# Side-chain changes in a minibinder against a YbjN domain-containing protein

The target was a YbjN domain-containing protein from Eubacteriales.

Target sequence: MEKAMQERILSCMADVLNQNGFRAELLRQGEENPLMLRCENRAMGKVKKDVTIECCFIPIAMPSEETGLLQFFVTLFGSVPEMYAEQTKRACEYCNDFSALGSFGFFPDAGQIYLKHNTLLDSSVDFEKVITFVADNISLLVASVGRFIDGLATVGFTGMPLRAAIDQELFPRMG

Starting binder sequence: SKARKILLKALSKILKNGPDDSPENQAVASSFGFILELAEVKGPEDVEDALEFFADILGVDLDTFIELFKIYAKADAEERQ

Predicted starting complex, target first:
């Protein structure tokens, strides 16, 4: 996908998100960042955590010039204590048994809990349909974050065992 | 950190959950680290919801939990100076 079309898509999404209660900005390519949409969803869960969503096109060879691979990278928490790292990783893995869109993960070095999702976009379709599709992906990711954020905060910052957190309904039950 | 050690001693005296470094006391201290980081970004009103959530999860009386949080926040502010 041409860089001008990538910028057009992300610029339009920034405007849409700002009109719908997000704080969104387009970051043009620089020395320390790719072309990127950054937005924030405020006060998620009972813990009222602000969550950052970063969207960028992955620079890999595509089978078609009209195709782009858009990554959504959601940061839920940083600075998870090392003493709780193992259970936090297991909690992310458990969330993935229920995740319809994207995968929860954990970077132990930064103590970072994230949700990552990649999708193909086709720029040969109507531009408004591309924008709606991207907005729908963000909506579903936000819903997924809201479902798990309190459970992940509890495991990550109190060390509550995952089974105890499930029993307290901080996570869905299997079955 | 010095602030965490001050808190763990206060927890041992007030909550009586065994030794200073018990899992229960560590859980309270770690939750306060999160709440303090949240307070730096969002301000006091958004911290009240997190205080209520973690006090309930950890089974600590909310007024006691807030008192302990104030001890930790004061110690942390002094350590940063």
């Amino acid at each position: 996908m041409e860089k001008a079309m990538q910028e057009r898509i992300l610029s339009c999404m920034a405007d849409v998100l700002n009109q719908n209660g997000f704080r969104a900005e387009l970051l043009r390519q620089g020395e320390e960042n790719p072309l990127m949409l950054r937005c924030e969803n405020r006060a998620m869960g009972k813990v009222k955590k602000d969550v950052t969503i970063e969207c960028c096109f992955i620079p890999i060879a595509m089978p078609s010039e009209e195709t782009g691979l858009l990554q959504f990278f959601v940061t839920l928490f940083g600075s998870v204590p090392e003493m709780y790292a193992e259970q936090t990783k297991r909690a992310c893995e458990y969330c993935n048994d229920f995740s319809a869109l994207g995968s929860f993960g954990f970077f132990p070095d930064a103590g970072q809990i994230y949700l990552k999702h990649n999708t193909l976009l086709d720029s040969s379709v109507d531009f408004e349909k591309v924008i709606t599709f991207v907005a729908d992906n963000i909506s579903l990711l936000v819903a997924s974050v809201g479902r798990f954020i309190d459970g992940l905060a509890t495991v990550g910052f109190t060390g509550m065992p995952l089974r105890a957190a499930i029993d307290q309904e901080l996570f869905p039950r299997m079955g | 950190s010095k602030a965490r050690k001050i808190l763990l001693k206060a927890l041992s005296k007030i909550l009586k959950n065994g030794p200073d470094d018990s899992p229960e006391n560590q859980a309270v201290a770690s939750s306060f680290g999160f709440i303090l980081e949240l307070a730096e970004v969002k301000g006091p009103e958004d911290v009240e919801d997190a205080l209520e959530f973690f006090a309930d999860i950890l089974g600590v009386d909310l007024d006691t939990f807030i008192e302990l949080f104030k001890i930790y926040a004061k110690a942390d502010a002094e350590e940063r100076q």

Every structure here was predicted, and every effect came from a model's assessment of the interface rather than a measurement.

## Round 1: S30M and F54Y

The starting design served as the first parent, the design to beat. Its S30, on helix 2, touched target Y84, while F54, on helix 3, lay against target V47, A153 and T158. With S30M and F54Y, computed binding fell sharply. The binder could not be placed reliably, so neither change could be singled out.

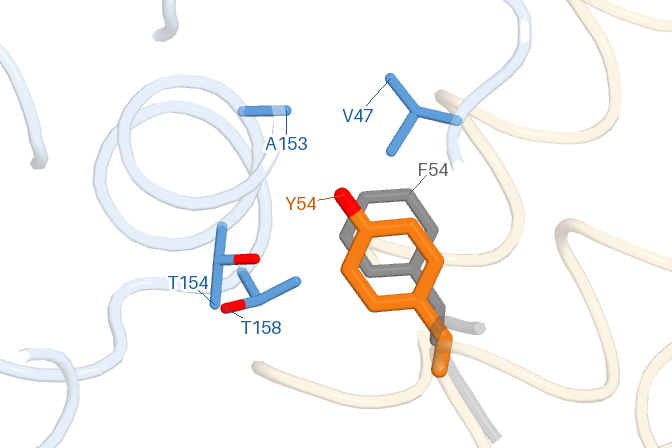
F54Y near target V47, A153, T154 and T158, with the old side chain gray, the new one orange and target residues blue. Throughout, dashed lines are the polar contacts of just the one model drawn; the text follows the consensus of the predictions, so the two can differ.

## Round 2: A27Y and K42Y

A27Y enlarged a helix 2 residue resting on target T158, and K42Y replaced a loop lysine salt-bridged to target D50. The pair was predicted to be strongly deleterious. Y27 reached target T158, G159 and M160, while Y42 touched target R42 and hydrogen-bonded to A43 and D50. However, binder Q26, F54 and L58 each lost a contact, suggesting that the added bulk disturbed the wider fit.

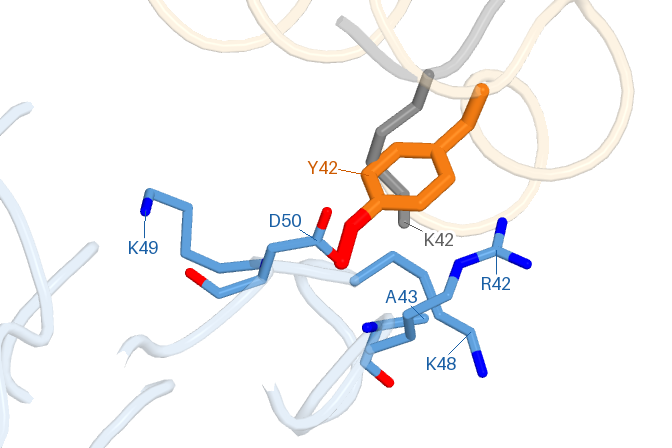
K42Y beside target R42, A43, K48, K49 and D50.

## Round 3: S30I and F34I

S30I and F34I both lay on helix 2, where S30 had met target Y84 and F34 had nestled among target V47, K49, F77 and F157. The modelled interface deteriorated severely, leaving no dependable pose. Losing the aromatic ring may have mattered, though the two effects could not be separated.

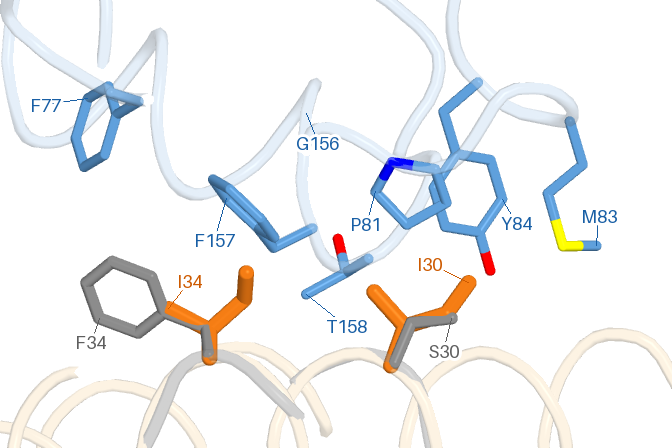
S30I and F34I laid onto the parent's pose, near target F77, P81, Y84 and F157.

## Round 4: F54W

F54W enlarged the helix 3 ring that contacted target V47, A153 and T158. Computed binding went down steeply. W54 kept V47 and A153 and reached target F77 and F157, but binder Q26, S30 and S31 lost their contacts, including a backbone hydrogen bond. The indole probably took up room that helix 2 needed to seat properly.

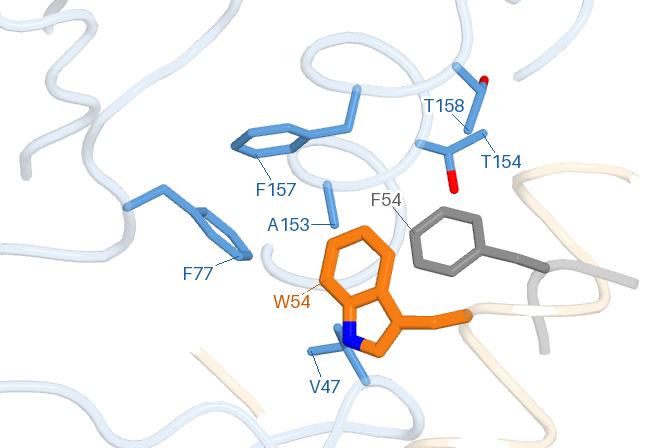
F54W among target V47, F77, A153 and F157.

## Round 5: Q26K and I57W

Q26K put a charge on helix 2 where glutamine had touched target M83, and I57W enlarged the helix 3 residue lying against target L170. Together they were predicted to be highly deleterious. Without a trustworthy model of the complex, either charge or bulk could have been responsible.

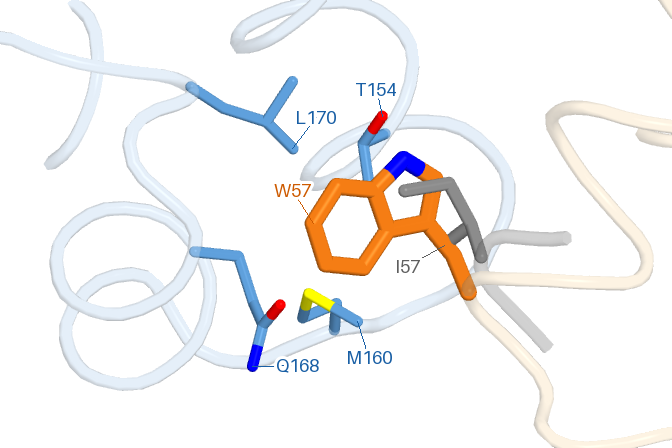
I57W near target T154, M160, Q168 and L170.

## Round 6: E37F

Binder E37, on helix 2, only grazed target G78 and S79. E37F brought a large drop in computed binding, and the binder's placement became uncertain. A bulky nonpolar ring may have been a poor match for this polar edge of the site.

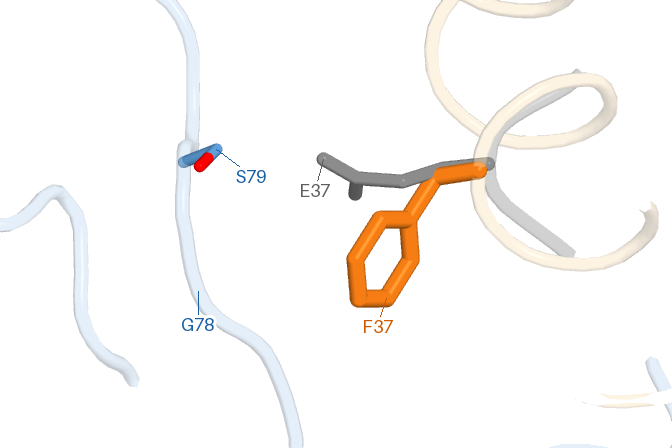
E37F beside target G78 and S79.

## Round 7: S30T and S31V

S30T and S31V added branching to helix 2, where S30 touched target Y84 and the S31 backbone hydrogen-bonded to that of target F157. The predicted effect was neutral, and the parent stayed. T30 contacted target P81, Y84 and F157, and V31 leaned on F157. Small branched residues apparently fitted, with no net advantage.

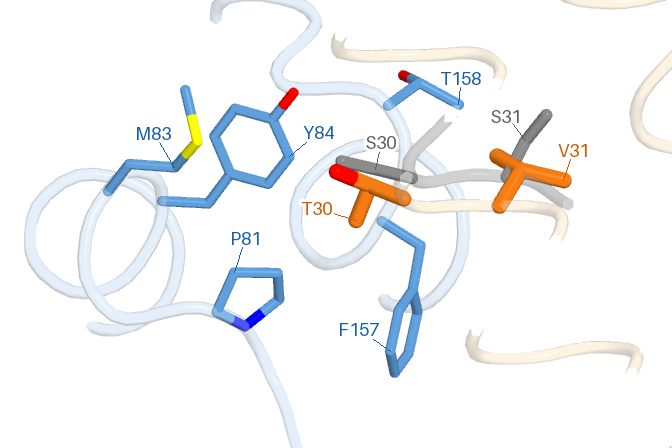
S30T and S31V near target P81, M83, Y84 and F157.

## Round 8: S31H

S31H placed a ring at the helix 2 position whose backbone bonded to target F157. The modelled interface deteriorated greatly, and no reliable arrangement emerged. Since valine had been tolerated alongside T30, histidine was perhaps too large for a spot where the two backbones came so close.

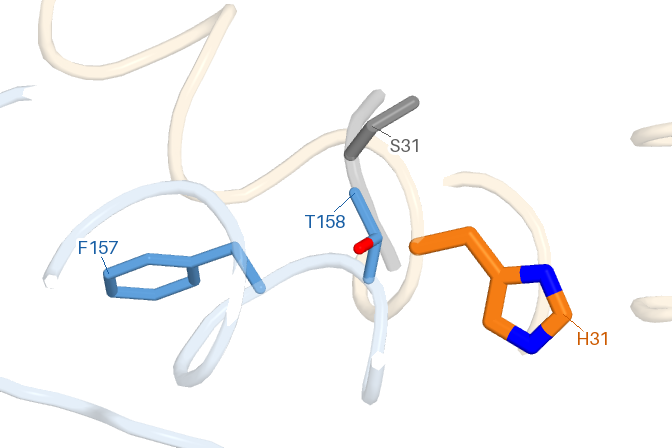
S31H laid onto the parent's pose, beside target F157 and T158.

## Round 9: L11A and F32L

L11A on helix 1 and F32L on helix 2 trimmed two residues that had no consistent contact with the target. Computed binding went up substantially, and this variant became the parent. Neither new residue engaged the target, although binder F54 gained a contact with target F157. The contacts hardly explained so large an effect; one or both changes may have let the binder's helices settle together more favorably.

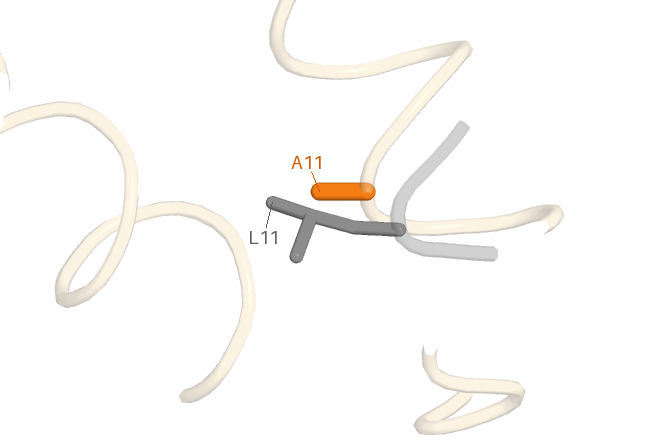
L11A, with no target residue close enough to be drawn.

## Round 10: F34V

In the new parent, F34 on helix 2 touched target K49, F77 and F157. F34V was predicted to be deleterious. Valine retained only F157, and nearby contacts shifted, with binder S30 leaving target Y84 and binder E37 losing a hydrogen bond to target S79. The short side chain probably could not fill the space the ring had occupied.

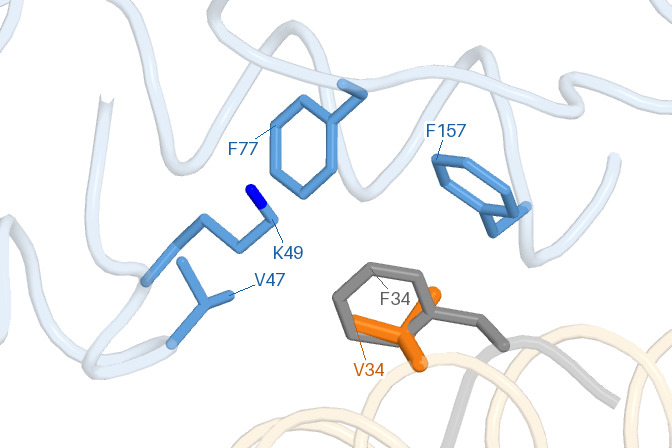
F34V among target V47, K49, F77 and F157.

## Round 11: D46E

D46E lengthened an acidic helix 3 residue that had no stable partner on the target. The modelled interface improved, and the change joined L11A and F32L in the parent. Binder E46 and L38 now touched target K48, binder D49 formed a salt bridge with it, and binder A50 met target V47, while the contact between binder F54 and target F157 lapsed. Glutamate's extra reach plausibly helped the binder close around this lysine-rich loop.

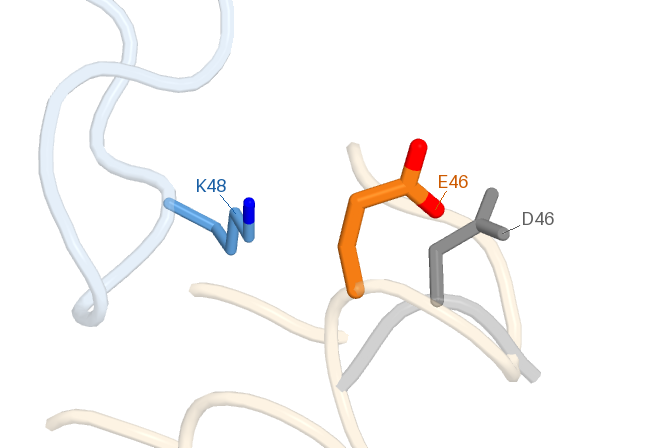
D46E beside target K48, with the old binder laid onto the new pose.

## Round 12: F34Y and F53L

F34Y added a hydroxyl to the helix 2 ring among target V47, K49, F77 and F157, while F53L removed a helix 3 ring spanning target K46, V47, D150 and L170. Computed binding dropped far below the parent's. Y34 hydrogen-bonded to the backbone of V47 but lost K49, and L53 kept only D150. The new bond seemingly could not offset the lost packing, although neither change was tested alone.

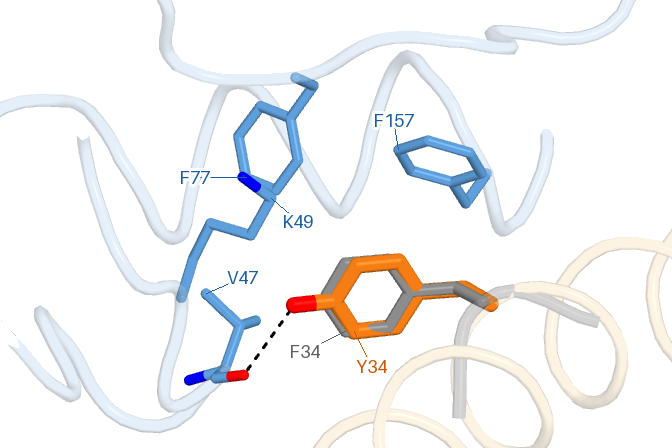
F34Y with target V47, K49, F77 and F157.

## Round 13: F34D and F54L

F34D and F54L replaced two rings that shared target V47, with F34 also meeting K49, F77 and F157, and F54 meeting A153 and T158. The prediction was strongly deleterious, with no credible pose. Burying a carboxylate among nonpolar groups is generally costly, and the smaller leucine may have added to the loss.

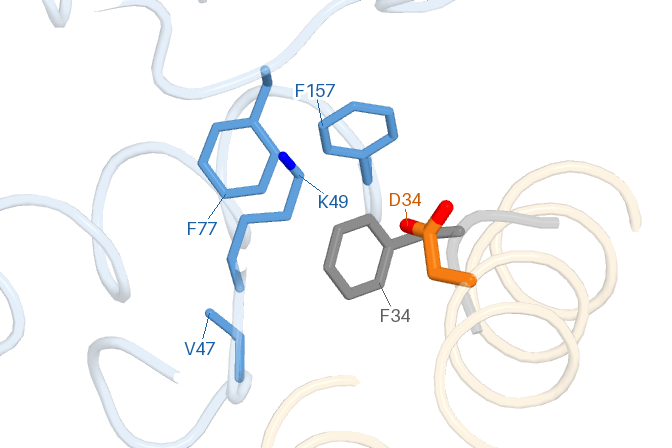
F34D near target V47, K49, F77 and F157.

## Round 14: E46W and I57N

On helix 3, E46W replaced the glutamate beside target K48, and I57N replaced the isoleucine against target L170. A large deterioration of the modelled interface followed. W46 hydrogen-bonded to the backbone of target V47 and K48, and N57 to target T154. Yet position 57 left L170, and binder F34, L38 and A50 lost contacts with V47 or K48, so hydrogen bonds again appeared to be a poor trade for packing.

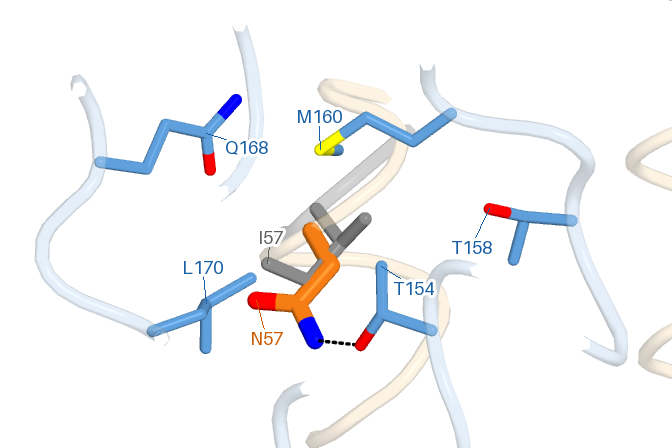
I57N near target T154, T158 and L170.

## Round 15: F34M

F34M substituted a flexible nonpolar chain for the helix 2 ring contacting target V47, K49, F77 and F157. Computed binding went down. M34 held only F77 and F157, and target K48 lost its contacts with binder L38 and E46 and its salt bridge with D49. Hydrophobicity alone seemed insufficient without the ring's shape.

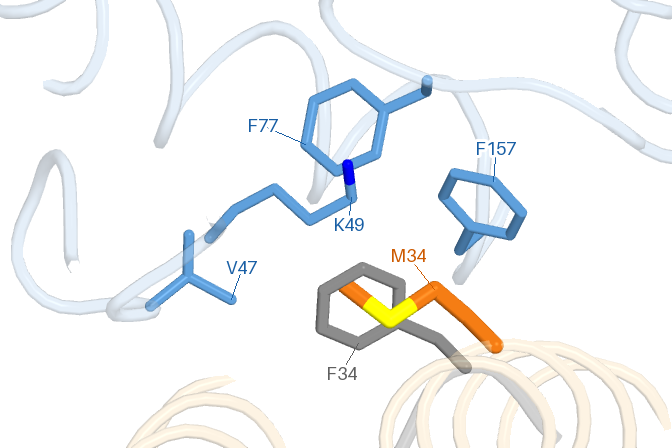
F34M among target V47, K49, F77 and F157.

## Round 16: L58M

Binder L58, on helix 3, rested on target T158. L58M left computed binding essentially unchanged and was not kept. Methionine made the same contact, suggesting that either similarly sized nonpolar chain could serve.

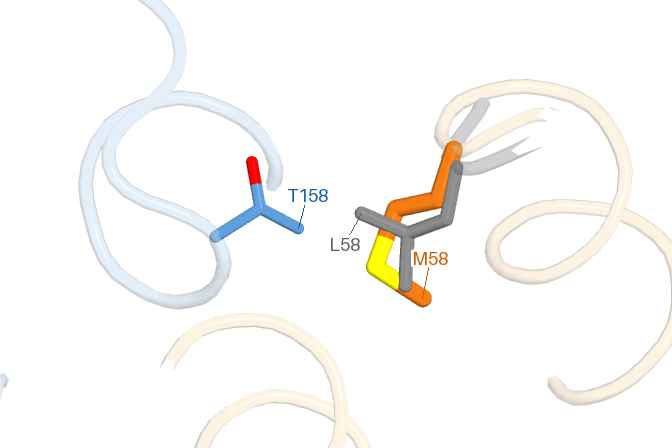
L58M beside target T158.

## Round 17: V28I

V28I slightly enlarged a helix 2 residue with no persistent target contact. It was predicted to be neutral, so the parent stood. I28 also had no regular partner on the target, and the binder presumably accommodated the extra carbon.

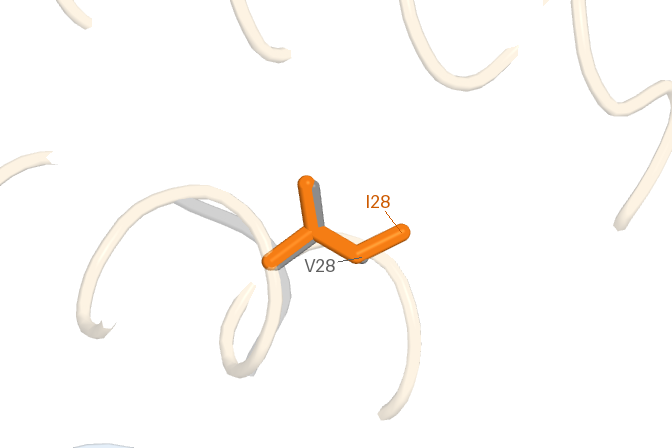
V28I, with no target residue near enough to be shown.

## The best design and what the target favored

The best design carried L11A, F32L and D46E. Its interface was confidently modelled, and its predicted binding was far better than that of the start.

Final binder sequence: SKARKILLKAASKILKNGPDDSPENQAVASSLGFILELAEVKGPEEVEDALEFFADILGVDLDTFIELFKIYAKADAEERQ

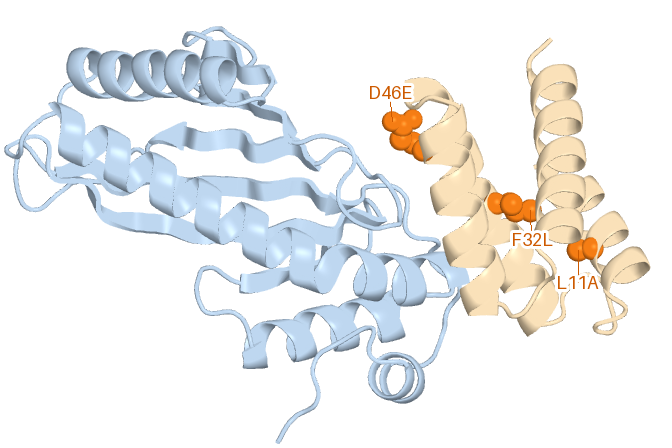
The whole final complex, with the target pale blue, the binder pale orange and side chains that differ from the start as orange spheres.

The predictions favored a binder with phenylalanines at 34, 53 and 54, gathered around target V47 and extending to F77, A153, F157 and L170. The case was clearest at binder position 34, where valine and methionine each lowered computed binding, and at 54, where tryptophan did. Support for keeping binder F53, I57 and the salt-bridging K42 came only from paired changes.

Around that nonpolar center, the models favored the binder's acidic E46 and D49 beside target K48, small residues at 30 and 31 near target Y84 and F157, and leucine or methionine at 58 against target T158. Away from the interface, they preferred the smaller binder pair A11 and L32.

The predictions argued against rings at binder positions 31 and 37, and against gaining new contacts or hydrogen bonds at the expense of the existing packing.